Q: The target is a DUF1104 domain-containing protein from Campylobacterales, possibly just one domain of it, and the binder is an antibody Fv.

Target: MKKKIILFFLITSFVFAKVDYSEMSTQELIAIMGYVKDKNKKQFVRELNSRTSTMSEKEKQNYKNNLPKLNK

Starting design: VH: QVQLVQSGAEVRKPGASVTVSCKTSGYSFLGGNIVWVRQAPGQGLEWMGVINTYNLGSYFAQKFKGRVTLTRDTSTSTVFMELSSLRSDDTAIYYCARTVHVDSDNPYLTFLMFWGQGTLVTVSS VL: DIVMTQSPLSLPVTPGEAASISCRSSQSLVDSDGDISLDWYLQKPGQSPQLLIYLLSDRNTGVPHRFSGSGSGTEFTLKISRVEAEDVGVYYCMQSFNPYTFGQGTKVEIK

Computed backbone of the complex, before any changes:
Amino acid sequence: MKKKIILFFLITSFVFAKVDYSEMSTQELIAIMGYVKDKNKKQFVRELNSRTSTMSEKEKQNYKNNLPKLNK
Amino acid sequence: QVQLVQSGAEVRKPGASVTVSCKTSGYSFLGGNIVWVRQAPGQGLEWMGVINTYNLGSYFAQKFKGRVTLTRDTSTSTVFMELSSLRSDDTAIYYCARTVHVDSDNPYLTFLMFWGQGTLVTVSS
Amino acid sequence: DIVMTQSPLSLPVTPGEAASISCRSSQSLVDSDGDISLDWYLQKPGQSPQLLIYLLSDRNTGVPHRFSGSGSGTEFTLKISRVEAEDVGVYYCMQSFNPYTFGQGTKVEIK
């Protein structure tokens, strides 16, 4: 009982933090490529693709390294 | 690129308050929470609290309860950390950092990608 | 609070040698999706901390491949395969599973 109540308060403290891909930097988007749930992949890929023309060389390399992670 | 720029060094006497600002520049102010971490001279990193810049939800380390206030000004993309009832052992460098949030359904999956330059606060009598 | 315990606290190294830093959590950092909320930060002399490894094993943009993170739910390791002079500084593990707790830091320096 108290364990579930404590978990509820912790979740409530952070639950209202919404992930909005348009508010994220290119580096942040690249970092999460392996963690995007299926329900969000179309929205995520649309935003990430809009950034590819402005990526630095280091960003392009990390993007390339992380690209296979989108298929899992 | 996201940058966090903090206000300059401060000197205070015991019992006073101090406010450190943290301005987000670059892509977006609302894309993540702002975390506050301090480092006393010669010591490690110590988490103080976090503010959600969208809805103002805040959570604080137990050690700082009642002494830390986090606020924001959206028009200037700035978060403010106020520490009250200062003591000499509050002398530290204060850092802000921006969280990366991975999943709206899992609020615990975060990490601190961008950090401010730090603000030295000296508390001396 | 989740306690994070690092060892060693001081690590003198010869350039070109491997280095290994351990971190232990007082409870499991594995979430319901199997992700591990454990990160590594490097603070070079006179600088702010910088993200090195996030979520156990993922390298931040620009971090050389000589850095690798691994571990289980409570025991974690950062390895540097060939230490370079630019790698000096204090390394911190951090858990983000229940808010945030840092380890004590490991000072890496050239001997």

How does this design sit?

A: All structures and binding effects here come from computation rather than measurement. Numbering is sequential along each chain; binder residues carry VH or VL, and target residues have no prefix.

CDR-H3 lies against the target's helical stretch around Q27, E28, A31 and I32. VH R98, D103 and D105 form salt bridges with E28, K37 and K39, respectively. VL Y54 rests on A31, while VL D58 hydrogen-bonds to Y35 and pairs with K69. This design is the first template.

Q: What happens with VH Y27→W in CDR-H1 and VL D58→L in CDR-L2?

A: Predicted binding is much weaker, so the template stays. The tryptophan settles against S25, which the tyrosine only grazed. Leucine, however, cannot supply the aspartate's hydrogen bond to Y35 or salt bridge to K69, and the pose shifts. Those losses are a plausible cause, though both substitutions may contribute.

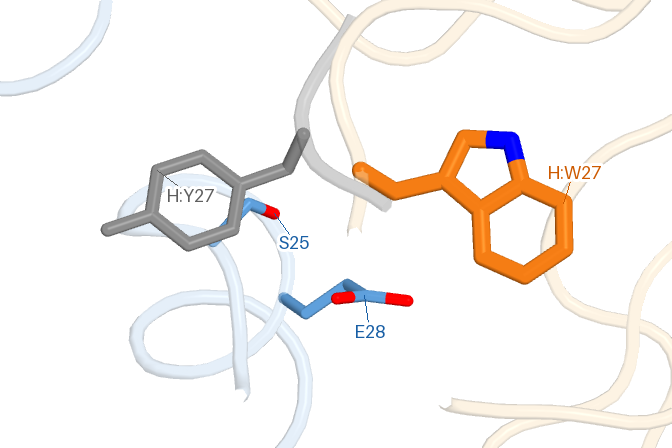
VH Y27→W near target S25 and E28, with the old side chain gray, the new one orange and target residues blue. In every panel, a dashed line is a polar contact in that particular model; only those that persist from model to model count as bonds in the text.

Q: And VH G57→E in CDR-H2 with VL D58→N?

A: This pair also gives much weaker predicted binding and is dropped. VH position 57 has no stable contact either way. Asparagine is about the size of aspartate but neutral, and it merely brushes Y35 in a shifted pose, without the K69 salt bridge. That suggests the charge matters.

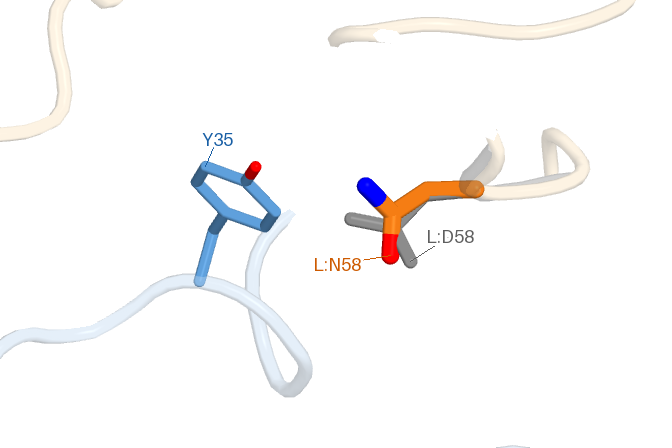
VL D58→N beside target Y35.

Q: What about VH F111→S in CDR-H3 with VL Y54→D in the framework?

A: Binding is predicted to be far weaker, and the template holds. Both original rings lie on A31, and VL Y54 also hydrogen-bonds to its backbone. Small polar replacements probably leave this nonpolar spot uncovered, but the variant has no reliable pose to confirm it.

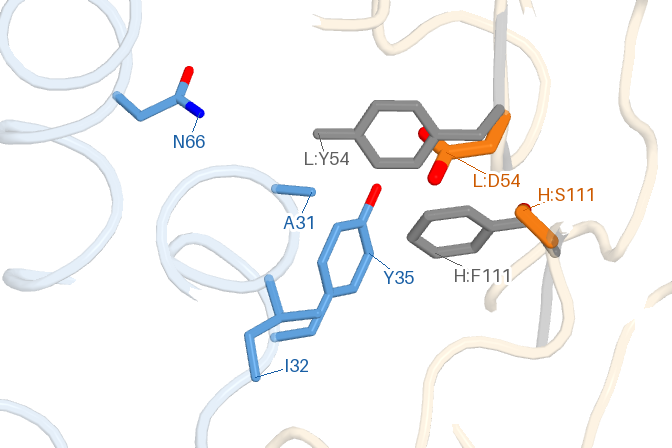
VL Y54→D and VH F111→S, overlaid on the template's pose near target A31, I32, Y35 and N66.

Q: How does VH R98→I in CDR-H3 fare with VL T61→K in CDR-L2?

A: Predicted binding weakens sharply, so neither is kept. Isoleucine loses the arginine's salt bridge to E28 and hydrogen bond to the E23 backbone. The lysine reaches Q27 and E59 and stays against K58, but gives up the threonine's hydrogen bond to N62. Removing a positive charge from this acidic patch may be the greater cost.

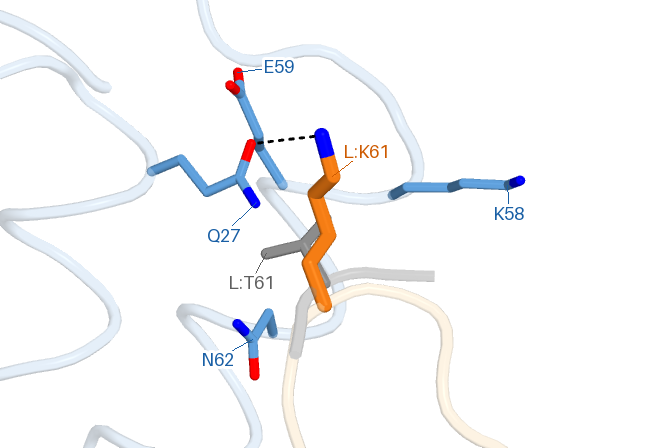
VL T61→K among target Q27, K58, E59 and N62.

Q: What follows from VH N33→S in CDR-H1 and VL P99→G in CDR-L3?

A: Predicted binding is about the same, and the template remains. The asparagine only skims A17, and neither the proline nor the two replacements hold a steady contact. Elsewhere, VH V100 and V102 gain packing while VH D103 loses its K37 salt bridge.

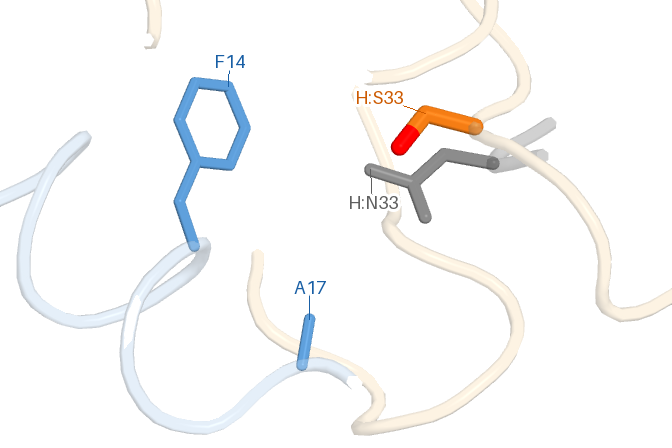
VH N33→S near target F14 and A17.

Q: And VH M113→Q in CDR-H3 with VL D58→V?

A: The prediction is for much weaker binding, so the pair is discarded. Glutamine puts a polar amide where methionine lay along Q27 and E28, and valine cannot make the aspartate's bonds to Y35 and K69. The variant's pose is too uncertain to describe new contacts.

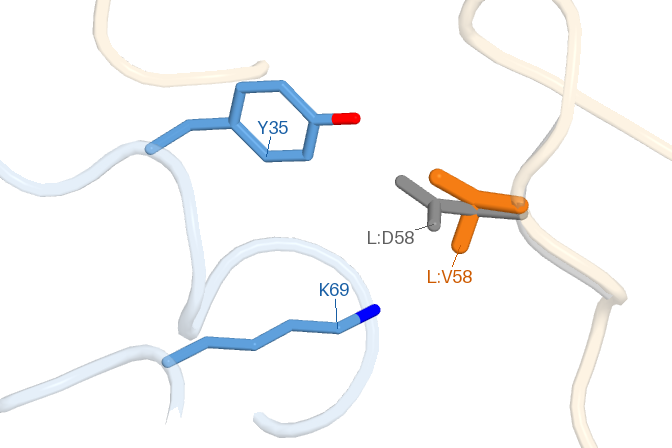
VL D58→V, overlaid on the template's pose near target Y35 and K69.

Q: What does VH Y27→F do alongside VH Y59→G in CDR-H2?

A: Predicted binding is weaker, leaving the template in place. Phenylalanine, like the tyrosine before it, makes only glancing contact around E23. VH Y59 had no stable contact to lose, and the glycine scarcely reaches I11. The contacts do not explain this outcome.

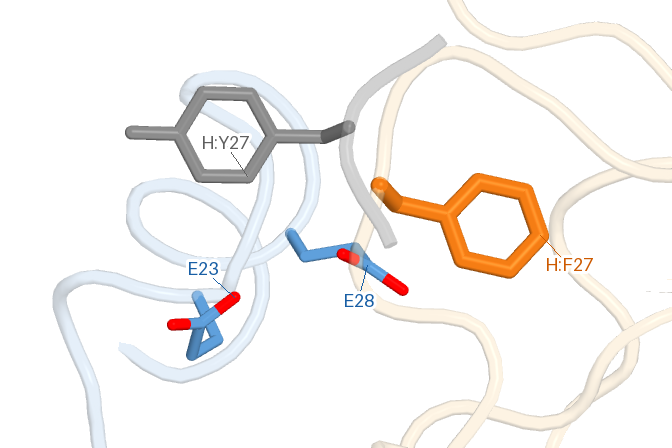
VH Y27→F near target E23 and E28.

Q: How about VH P107→N in CDR-H3 with VL D58→F?

A: Much weaker binding is predicted, and neither carries forward. The asparagine finds T12, where proline had no partner. Phenylalanine still lies against Y35 but loses both the hydrogen bond and the K69 salt bridge, and the pose moves. Packing alone seems a poor replacement for those polar bonds.

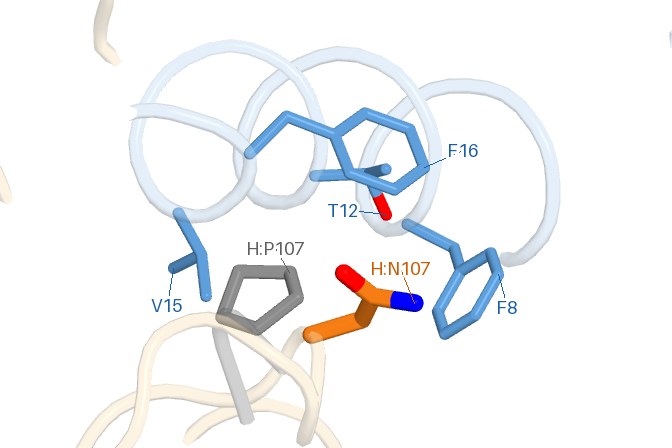
VH P107→N near target F8, T12, V15 and F16.

Q: What if VH L109→G in CDR-H3 accompanies VL D58→N?

A: Predicted binding comes out weaker, and the template stays. VH position 109 has no steady contact before or after. The asparagine packs against Y35 but again lacks the aspartate's polar bonds. The setback is smaller than in the earlier step with VL D58→N, perhaps because this shifted pose brings VH V50 and N55 onto F16 and F14.

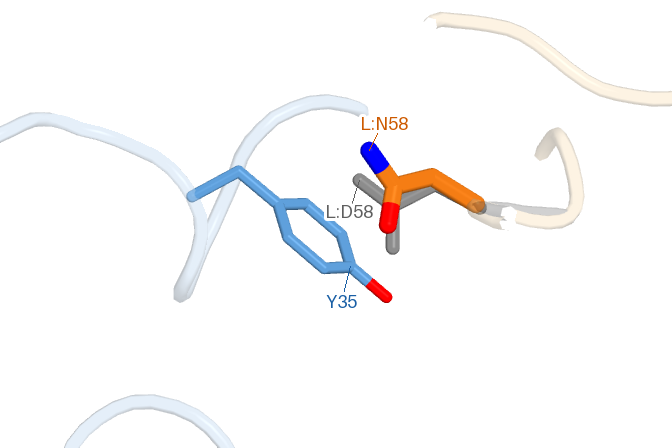
VL D58→N next to target Y35.

Q: And VH V102→I in CDR-H3 with VL N98→R in CDR-L3?

A: There is little change in predicted binding, so the template is retained. Isoleucine keeps the valine's hydrophobic contact with I32 but not with Y35, and VL position 98 stays out of steady contact. The salt bridges to K37 and K39 disappear as VH D103 bonds to N40, suggesting they are not essential here.

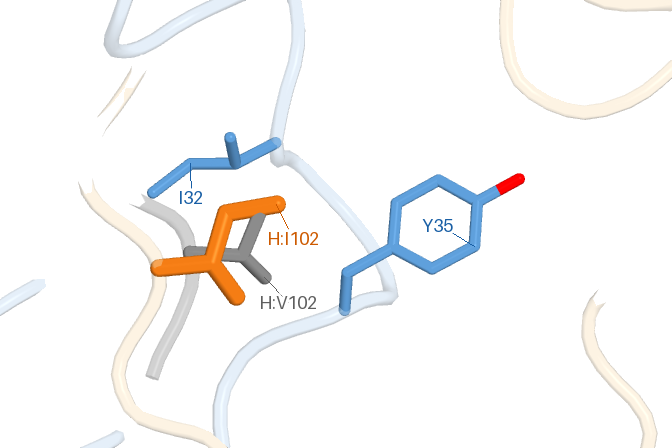
VH V102→I beside target I32 and Y35.

Q: What comes of VH M113→H with VL D58→I?

A: Predicted binding is far weaker, and both are set aside. In a shifted pose, histidine touches A31 instead of Q27 and E28. Isoleucine lies against G34 and K69, but it cannot pair with the lysine's charge or hydrogen-bond to Y35. Either change could be responsible.

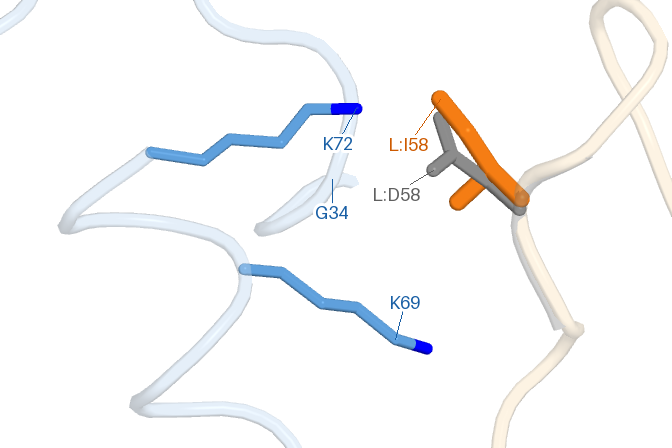
VL D58→I near target G34, K69 and K72.

Q: What about VH Y27→N with VH D103→F in CDR-H3?

A: Predicted binding is stronger, and this becomes the template. Phenylalanine trades the K37 salt bridge for packing against V19, D20, Y21 and M24, a partly hydrophobic patch suited to a ring. The asparagine fits against M24 and S25, more closely than the tyrosine did. The pose shifts too: VH V102 leaves I32 and Y35 for F14, and the VH H101 backbone bonds to E28. The new aromatic packing is a likely contributor, but its share cannot be separated.

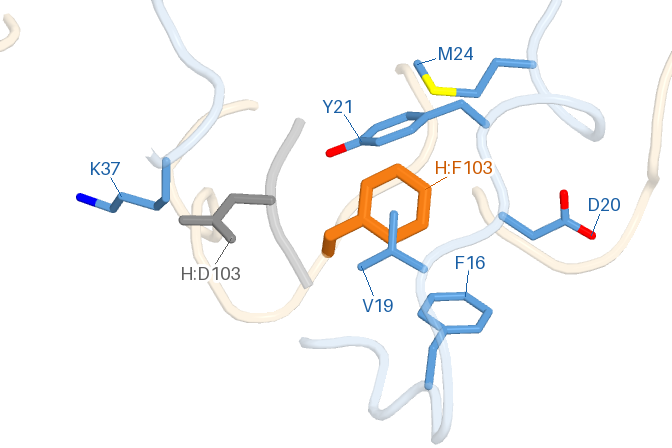
VH D103→F among target F16, V19, D20, Y21, M24 and K37.

Q: From there, what do VH Y54→H in CDR-H2 and VH L109→A do?

A: They make predicted binding weaker and are not kept. In this template, VH Y54 rests on F14 and VH L109 on I32 and Y35. Neither smaller replacement holds a contact, so lost hydrophobic packing is a reasonable explanation.

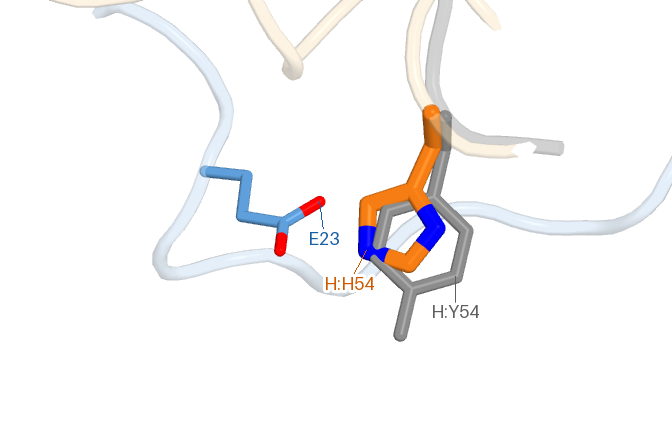
VH Y54→H, shown with target E23.

Q: And VH P107→V with VL Q27→E in CDR-L1?

A: Predicted binding stays roughly level, as the template stays put. Valine packs against L7, where proline only brushed S13, and glutamate turns a faint touch on K2 into a salt bridge. Both look chemically suitable, but the pose shifts and the contacts do not reveal why there is no net gain.

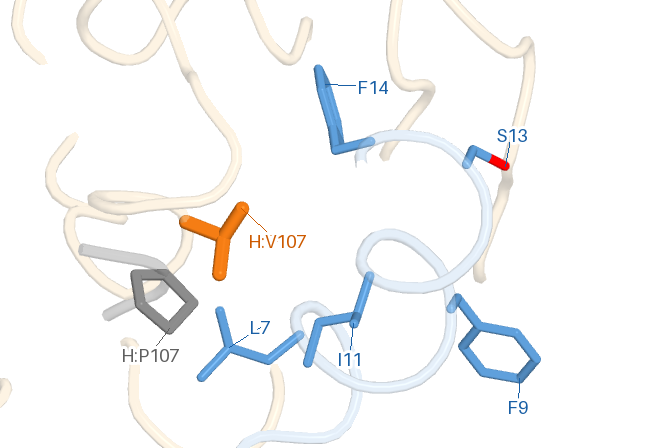
VH P107→V near target L7, F9, I11, S13 and F14.

Q: What happens with VH N106→E in CDR-H3 and VL P99→D?

A: Stronger binding is predicted, and the pair joins the template. The asparagine hydrogen-bonded to the Y35 backbone. The longer glutamate bonds to Y21, N40 and the K37 backbone while packing against V36. The aspartate gives up the proline's contact with F8 and only grazes K4 and I5. The glutamate's network therefore seems the likelier cause, although the pose also shifts, bringing CDR-H2 onto F14 and F16.

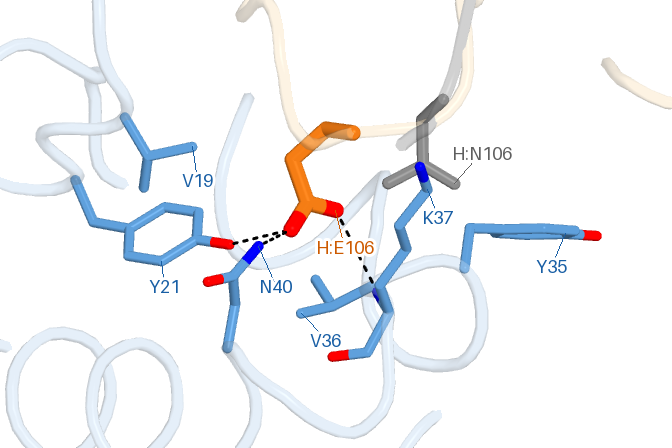
VH N106→E among target V19, Y21, Y35, V36, K37 and N40.

Q: Which design is best overall?

A: The one from that last step, carrying VH Y27→N, D103→F and N106→E with VL P99→D. Its interface is modelled with confidence, and its predicted binding is stronger than the starting design's.

Final design: VH: QVQLVQSGAEVRKPGASVTVSCKTSGNSFLGGNIVWVRQAPGQGLEWMGVINTYNLGSYFAQKFKGRVTLTRDTSTSTVFMELSSLRSDDTAIYYCARTVHVFSDEPYLTFLMFWGQGTLVTVSS VL: DIVMTQSPLSLPVTPGEAASISCRSSQSLVDSDGDISLDWYLQKPGQSPQLLIYLLSDRNTGVPHRFSGSGSGTEFTLKISRVEAEDVGVYYCMQSFNDYTFGQGTKVEIK

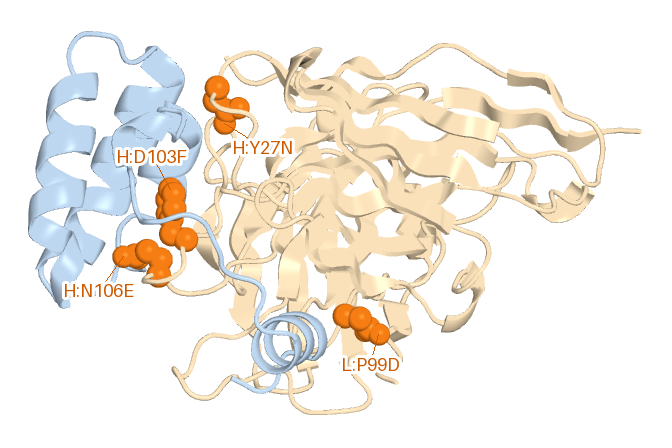
The final complex, with the target pale blue, the binder pale orange and side chains that differ from the start as orange spheres.

Q: What does this target want from a binder?

A: Substitutions come in pairs, so single-position lessons are inferences. The predictions favor an aromatic ring at VH 103 against V19, Y21 and M24, and a long hydrogen-bond acceptor at VH 106 between Y21 and N40. A compact polar residue fits at VH 27, where asparagine ends up bonded to E28.

They also favor keeping aspartate at VL 58 for Y35 and K69, since every variant replacing it has weaker predicted binding. Bulky side chains with nonpolar surface suit the rest: VH F111 and VL Y54 over A31, VH M113 along Q27 and E28, VH L109 on I32, and VH Y54 by F16.

The things to avoid are neutralizing VL D58, shrinking those packing residues or making them more polar, and, at least in the starting pose, removing the charge of VH R98. An added salt bridge does not by itself promise stronger predicted binding.